The target is a STAS/SEC14 domain-containing protein from Saprospira: MDNFMELKGISLHYHPKEHFIEGKFTGVALIDTGAQAMQAIIATIEKHNCPYVFFDVSETLSMLTTAENFEFATSLMEMGFLDDRYRWSIYYKADPHIYEMLHNVIKMQSIAHLYIDNDKESAMKWLMDQKNS

The starting design is a 65-residue minibinder: MDEEELTRIIKEFLRSFRKRPGRGSERSRAALVFFPWFLYAELVQRKGYSPETVSRVMLEALESV

Co-folded model of the target and the binder:
């Protein structure tokens, strides 16, 4: 089944009718496996020619230290994860203050290709709206 | 907790990632999203600082750098 892939706690599912990639992380984030997972996501985007990604991290618990988190973020940037040719909608559950902060940060940095919310339907709607613009 | 100390720590951290002469604008912008996100999680979820205080101080620091 070419539309589904699973690797180290990350599942990726291409939805051909809706034309988007659905990802979910259910494991513990580790530095060694993070780069492989991100390569798999990029390869899936390229395989299906689909830059629209919905990524569910609502059940993920990070066991990374502060330094490891920043190393992981650096790896994401180096791999081109935040290229504006992609559209990322991230379903992340936490307290309301983080979303207000993140929405303001994204606006301050003029980033139009990234959305983060604690409401799955809102995150999905934002992503579908990117396809119709 | 000490908001002045938090402000100082957050500003120094953010400045260290923004100071790259010339290029790297996408990396700088990405750092100014992901690093506040992960720093917030460390301060609030692991260290127990107030979500309201950290979010306010983070935004103020970002406007000043």
């Amino acid at each position: 089944m070419d539309n589904f892939m699973e690797l180290k706690g990350i599942s990726l599912h291409y939805h051909p009718k809706e034309h988007f990639i659905e990802g979910k992380f259910t494991g513990v984030a580790l530095i060694d496996t993070g780069a492989q997972a991100m390569q798999a996501i990029i390869a899936t985007i390229e395989k299906h020619n689909c830059p629209y990604v919905f990524f569910d991290v609502s059940e993920t618990l990070s066991m990374l230290t502060t330094a490891e988190n920043f190393e992981f973020a650096t790896s994401l940037m180096e791999m081109g994860f935040l290229d504006d040719r992609y559209r990322w909608s991230i379903y992340y559950k936490a307290d309301p203050h983080i979303y207000e902060m993140l929405h303001n940060v994204i606006k301050m940095q003029s980033i139009a290709h990234l959305y983060i919310d604690n409401d799955k339907e809102s995150a999905m709607k934002w992503l579908m709206d990117q396809k119709n613009s | 907790m000490d908001e002045e100390e938090l402000t100082r720590i957050i500003k120094e951290f953010l400045r260290s990632f923004r100071k790259r002469p010339g290029r790297g604008s996408e990396r700088s912008r990405a750092a100014l999203v992901f690093f506040p996100w992960f720093l917030y999680a460390e301060l609030v979820q692991r260290k127990g600082y107030s979500p309201e205080t950290v979010s306010r101080v983070m935004l103020e620091a970002l406007e000043s750098v």

The site is largely helical and hydrophobic. The binder's second helix lies against target residues including F70, A73, M77, L82 and Y92. Its first helix reaches target F70, and its third runs along target H97, M101 and V105. All structures and binding outcomes here come from computation, and none has been measured. Each design is made from the best so far, the incumbent, and compared with it.

## Positions 45 and 51

What comes of swapping Q to M at position 45 and P to F at position 51?

The design ranks far worse. Originally, binder Q45 grazes target Y92, and binder P51, in the third helix, rests on target D95 and H97. The variant cannot be placed reliably, so contacts cannot show which swap is responsible.

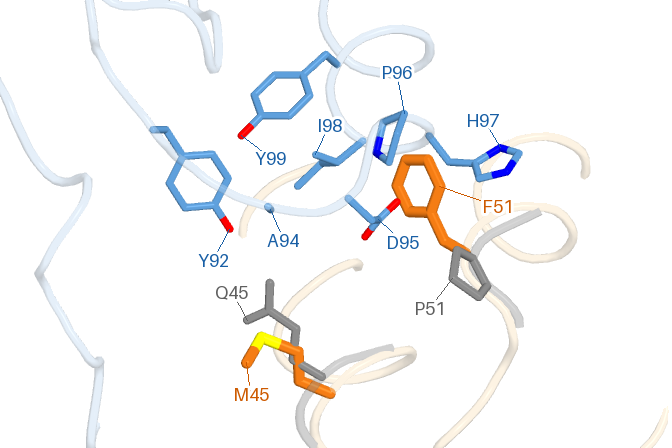
Q to M at position 45 and P to F at position 51, overlaid on the earlier pose near target Y92, D95 and H97, with old side chains gray, new ones orange and target residues blue. Dashes in these pictures mark polar contacts in a single prediction; some don't hold up in repeat predictions, and the text doesn't count them.

## Position 7

Does T to I at position 7 matter?

Computed binding stays about level, and the starting design remains. Neither side chain at this first-helix position keeps contact with the target.

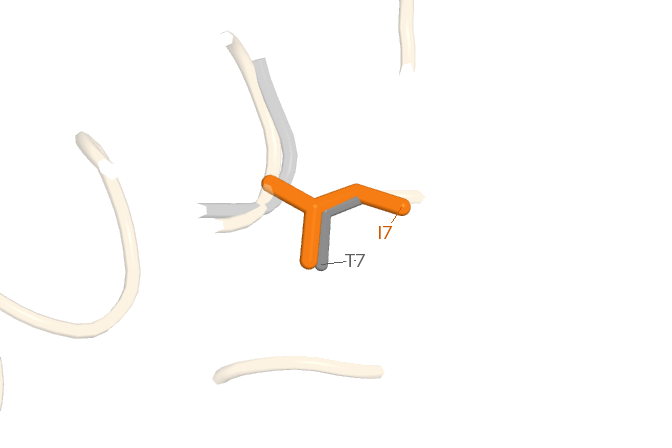
T to I at position 7, with no target residue near enough to draw.

## Position 41

How does A to E at position 41 fare?

It ranks better and becomes the incumbent. The second-helix alanine has no lasting contact, whereas glutamate hydrogen-bonds to target Y92. The gain probably comes from a longer side chain bringing an acceptor to the tyrosine hydroxyl.

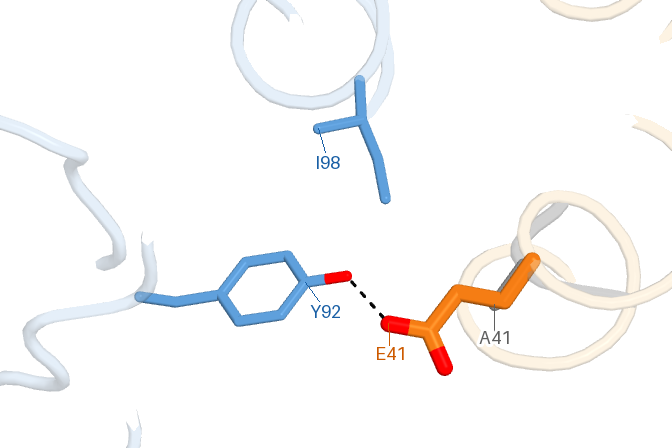
A to E at position 41, beside target Y92 and I98.

## Position 52

What does reversing a charge, E to K at position 52, do?

The swap is predicted to be tolerated, without a gain, and is not kept. Both side chains lie against target H97, a contact apparently indifferent to their charge.

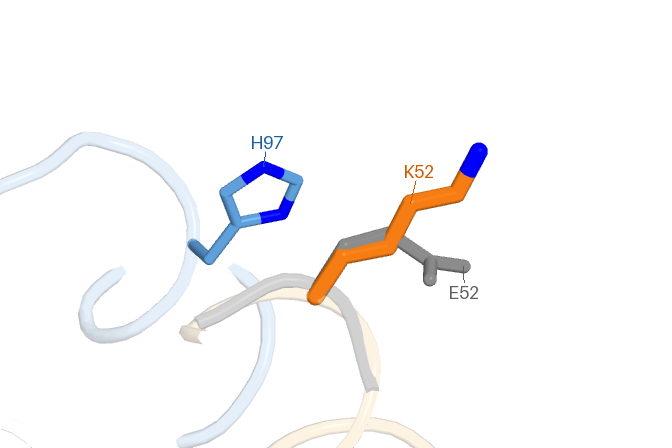
E to K at position 52, beside target H97.

## Positions 13 and 26

What if F to Q at position 13 accompanies E to V at position 26?

Computed binding goes up, and both swaps carry forward. Binder position 13 leaves target F70 and only brushes target T66. Position 26 trades a hydrogen bond with target H113 for packing against target D84. Binder F17, R20 and R27 gain contacts, while R29, V33 and F34 lose some. Removing a negative charge near target D83 and D84 may ease repulsion, but neither swap is tested alone.

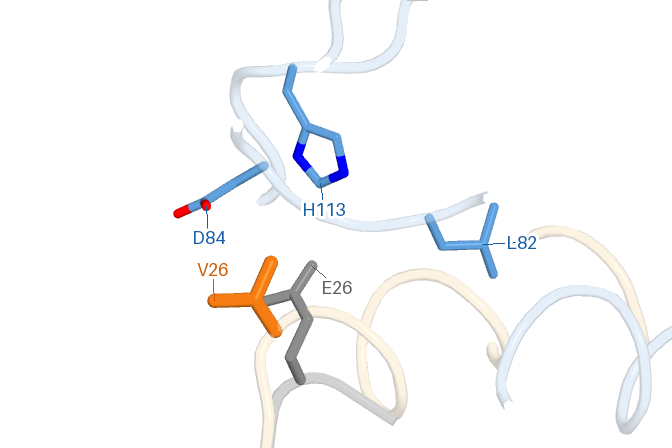
E to V at position 26, near target L82, D84 and H113.

## Position 31

What follows from A to G at position 31?

The design underperforms in silico. Alanine's methyl group sits against target M77, which glycine hardly reaches, and binder V26 and R27 lose their packing against target D84 and D83. Glycine may also loosen the second helix.

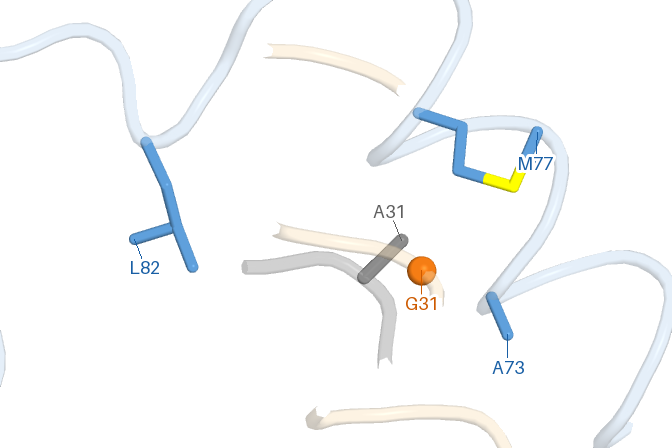
A to G at position 31, near target A73, M77 and L82.

## Positions 36 and 52

How do P to S at position 36 and E to K at position 52 perform together?

The pair is predicted to strengthen binding, and both swaps are kept. Position 36 still only skims the target, and position 52 stays against target H97. Elsewhere, binder V33 and E41 gain packing and binder S55 hydrogen-bonds to the backbone of target H97, while binder W37 and F38 lose hydrogen bonds. Since lysine alone changes little in an earlier design, serine is the likelier cause, perhaps because removing proline relaxes the second helix.

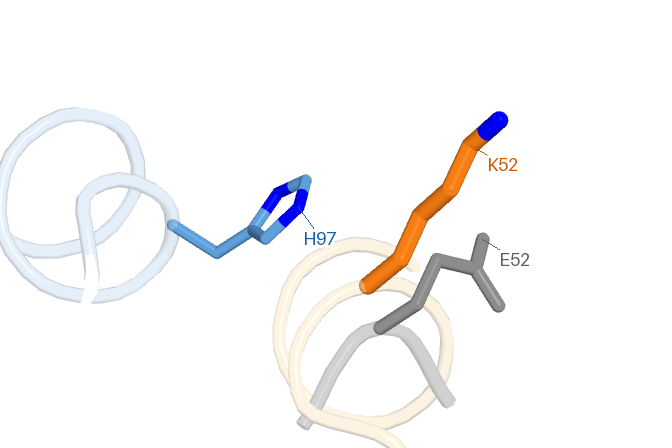
E to K at position 52, next to target H97.

## Position 32

What is the effect of L to A at position 32?

Computed binding goes down. Leucine leans on target Q109, while alanine keeps no steady contact, suggesting that this spot needs a side chain with more reach.

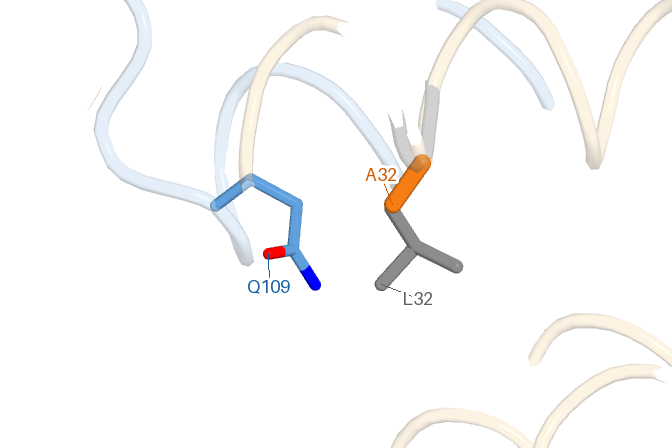
L to A at position 32, beside target Q109.

## Position 42

Does E to D at position 42 make a difference?

The design ranks about the same, so glutamate stays. The shorter aspartate preserves the hydrogen bond to target T66 but no longer packs there, and binder R46 loses its bond to the backbone of target L64. Those losses appear to cost little.

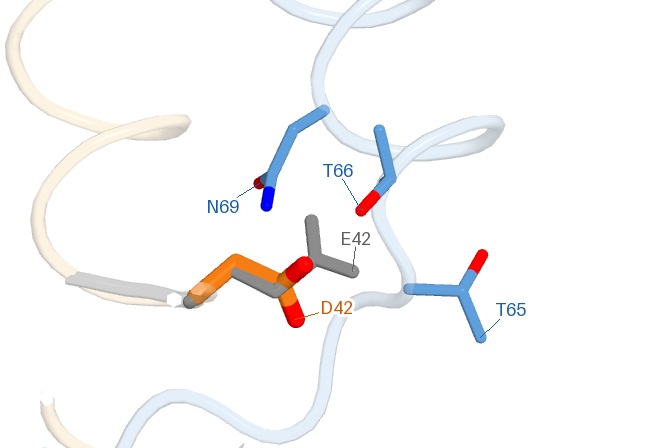
E to D at position 42, near target T65, T66 and N69.

## Positions 17 and 42

What about F to Y at position 17 with E to L at position 42?

Together they are predicted to weaken binding. Either ring at position 17 contacts target F70 and A73. Leucine still touches target T66 but cannot form the hydrogen bond that both acids make. That is a plausible cause, though the tyrosine may contribute, and binder A31 and V33 also lose contacts.

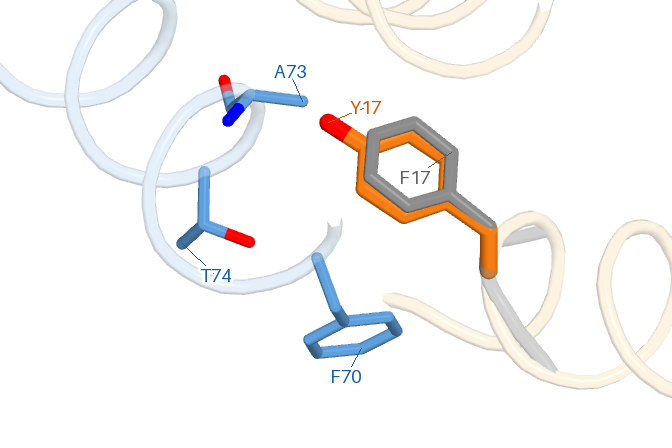
F to Y at position 17, near target F70, A73 and T74.

## Position 21

Where does P to F at position 21 lead?

This design outperforms the incumbent in silico and replaces it. The first-helix proline scarcely meets target M77, whereas phenylalanine spreads across target F70, A73, T74 and M77. Binder F17 gives up its contacts there, while binder S16 and S28 gain some. The broad ring probably covers this mostly nonpolar patch more fully.

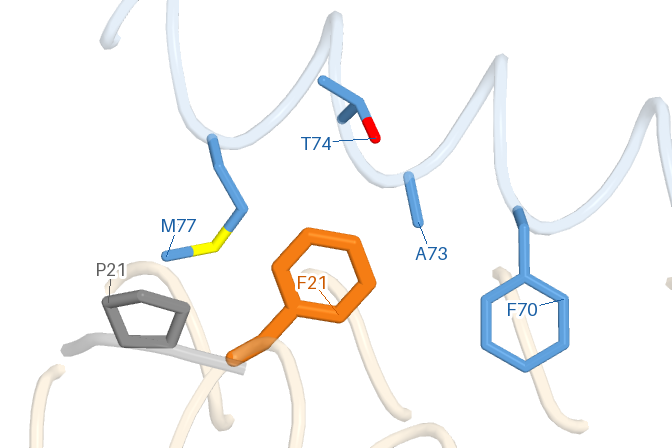
P to F at position 21, with the old binder overlaid on the new pose, near target F70, A73, T74 and M77.

## Positions 52 and 63

What happens with K to M at position 52 and E to S at position 63?

Computed binding barely moves, and neither swap is adopted. Methionine rests against target H97 as lysine does, and both residues at position 63 only graze target M108.

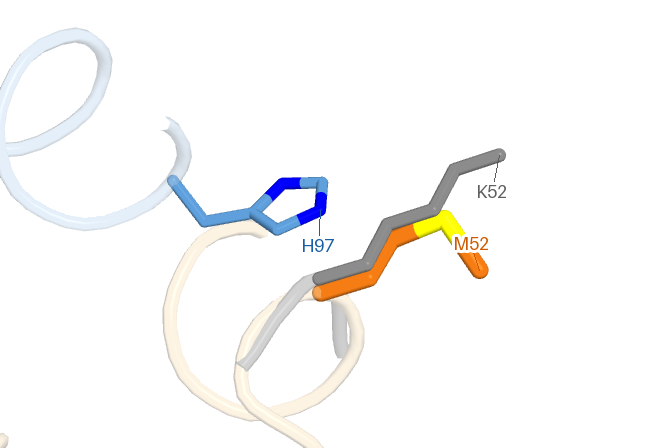
K to M at position 52, beside target H97.

## Position 34

How does the design respond to F to A at position 34?

The swap is predicted to be severely damaging. Phenylalanine nestles among target L76, L82, I90 and L114, while alanine merely brushes target M77 and L82. Binder F21 also loses part of its packing. Removing the ring likely leaves a hydrophobic pocket unfilled.

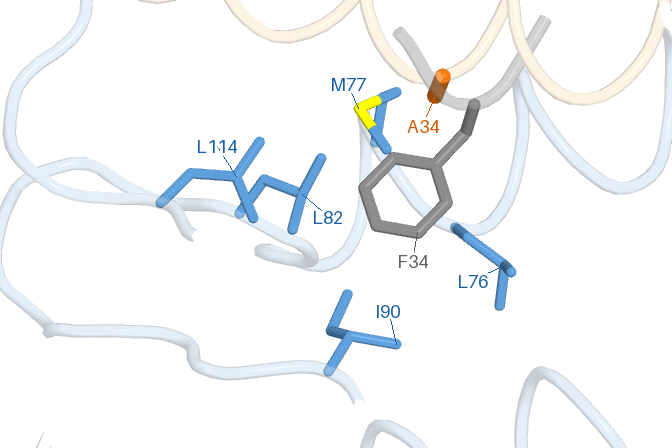
F to A at position 34, among target L76, M77, L82, I90 and L114.

## Position 40

What does Y to K at position 40 change?

The design ranks worse. Both residues contact target I98 and M101, but the hydrogen bond moves from target D95 to Y92, and binder E41 loses its packing against target I98. A flexible, charged chain probably fits this partly nonpolar surface less well than a ring with a polar tip.

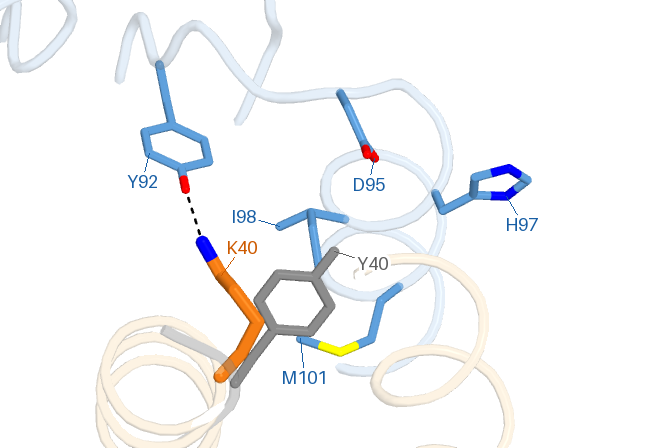
Y to K at position 40, near target Y92, D95, I98 and M101.

## Positions 31 and 33

What results from A to K at position 31 plus V to I at position 33?

Computed binding goes down sharply. Position 31 shifts from target L76 to M77, while position 33 keeps target I106 and L114 and adds I111. Binder F21 loses target A73 and T74, and binder S16 loses target F70. The long, charged lysine may displace the first helix, although the two swaps are not separated.

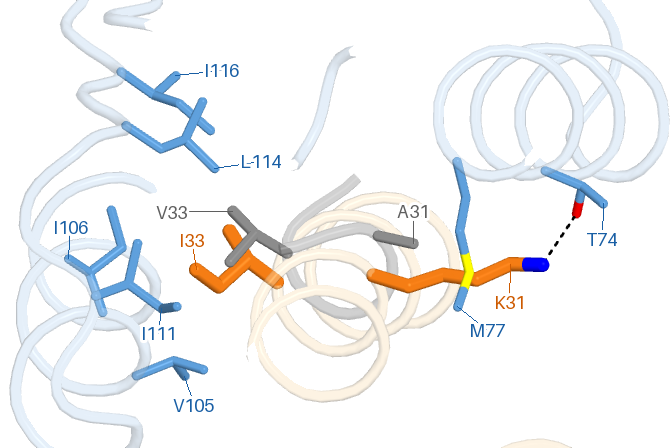
A to K at position 31 and V to I at position 33, near target M77, I106, I111 and L114.

## Position 55

How does S to M at position 55 compare?

It ranks about level with the incumbent, which stays. Both residues touch target H97, but methionine gives up serine's hydrogen bond to its backbone and adds packing against target E100 and M101. The changes may offset each other.

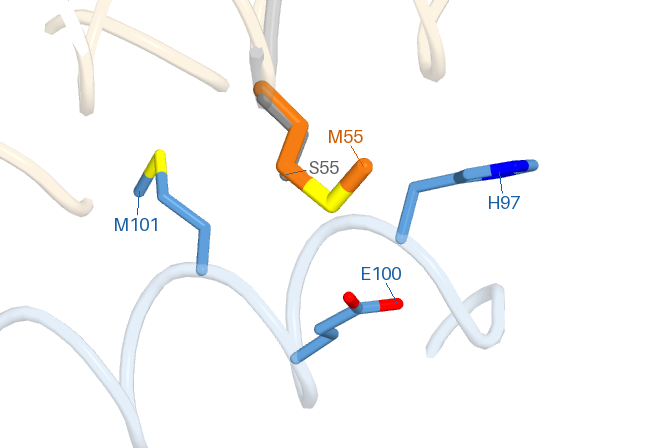
S to M at position 55, near target H97, E100 and M101.

## What the predictions favor

The best design overall ranks far better than the start: MDEEELTRIIKEQLRSFRKRFGRGSVRSRAALVFFSWFLYEELVQRKGYSPKTVSRVMLEALESV

It carries F to Q at position 13, P to F at position 21, E to V at position 26, P to S at position 36, A to E at position 41 and E to K at position 52.

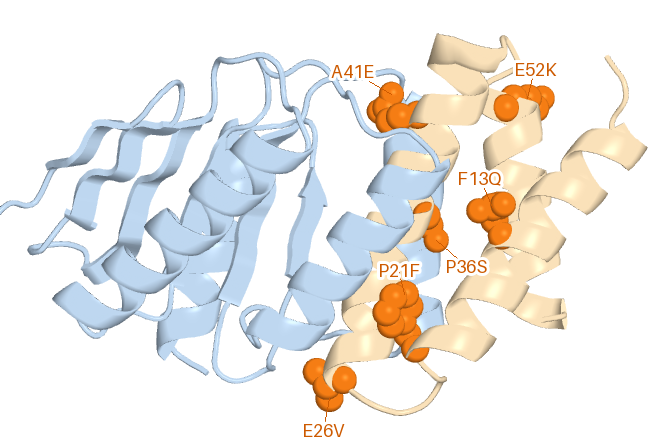
The final complex, with the target pale blue, the binder pale orange and side chains that differ from the start as orange spheres.

The binder's second helix carries most of the modelled interface. The predictions favor aromatic rings on the target's nonpolar surfaces: binder F34 in the pocket around target L76 and L82, binder F21 across target F70 and M77, and binder Y40 against target I98 and M101. Binder W37 and F38 also pack extensively, though neither is varied. Leucine is preferred to alanine at position 32.

Among polar contacts, the predictions favor glutamate at position 41 for target Y92 and, less certainly, an acid at position 42 for target T66. Paired swaps hint at avoiding a negative charge at position 26 and proline at position 36. Position 31 does best with alanine, since glycine is disfavored and lysine is suspect. Positions 7, 52, 55 and 63 tolerate the swaps tried, whereas stripping the ring from position 34 or 40 is predicted to weaken binding.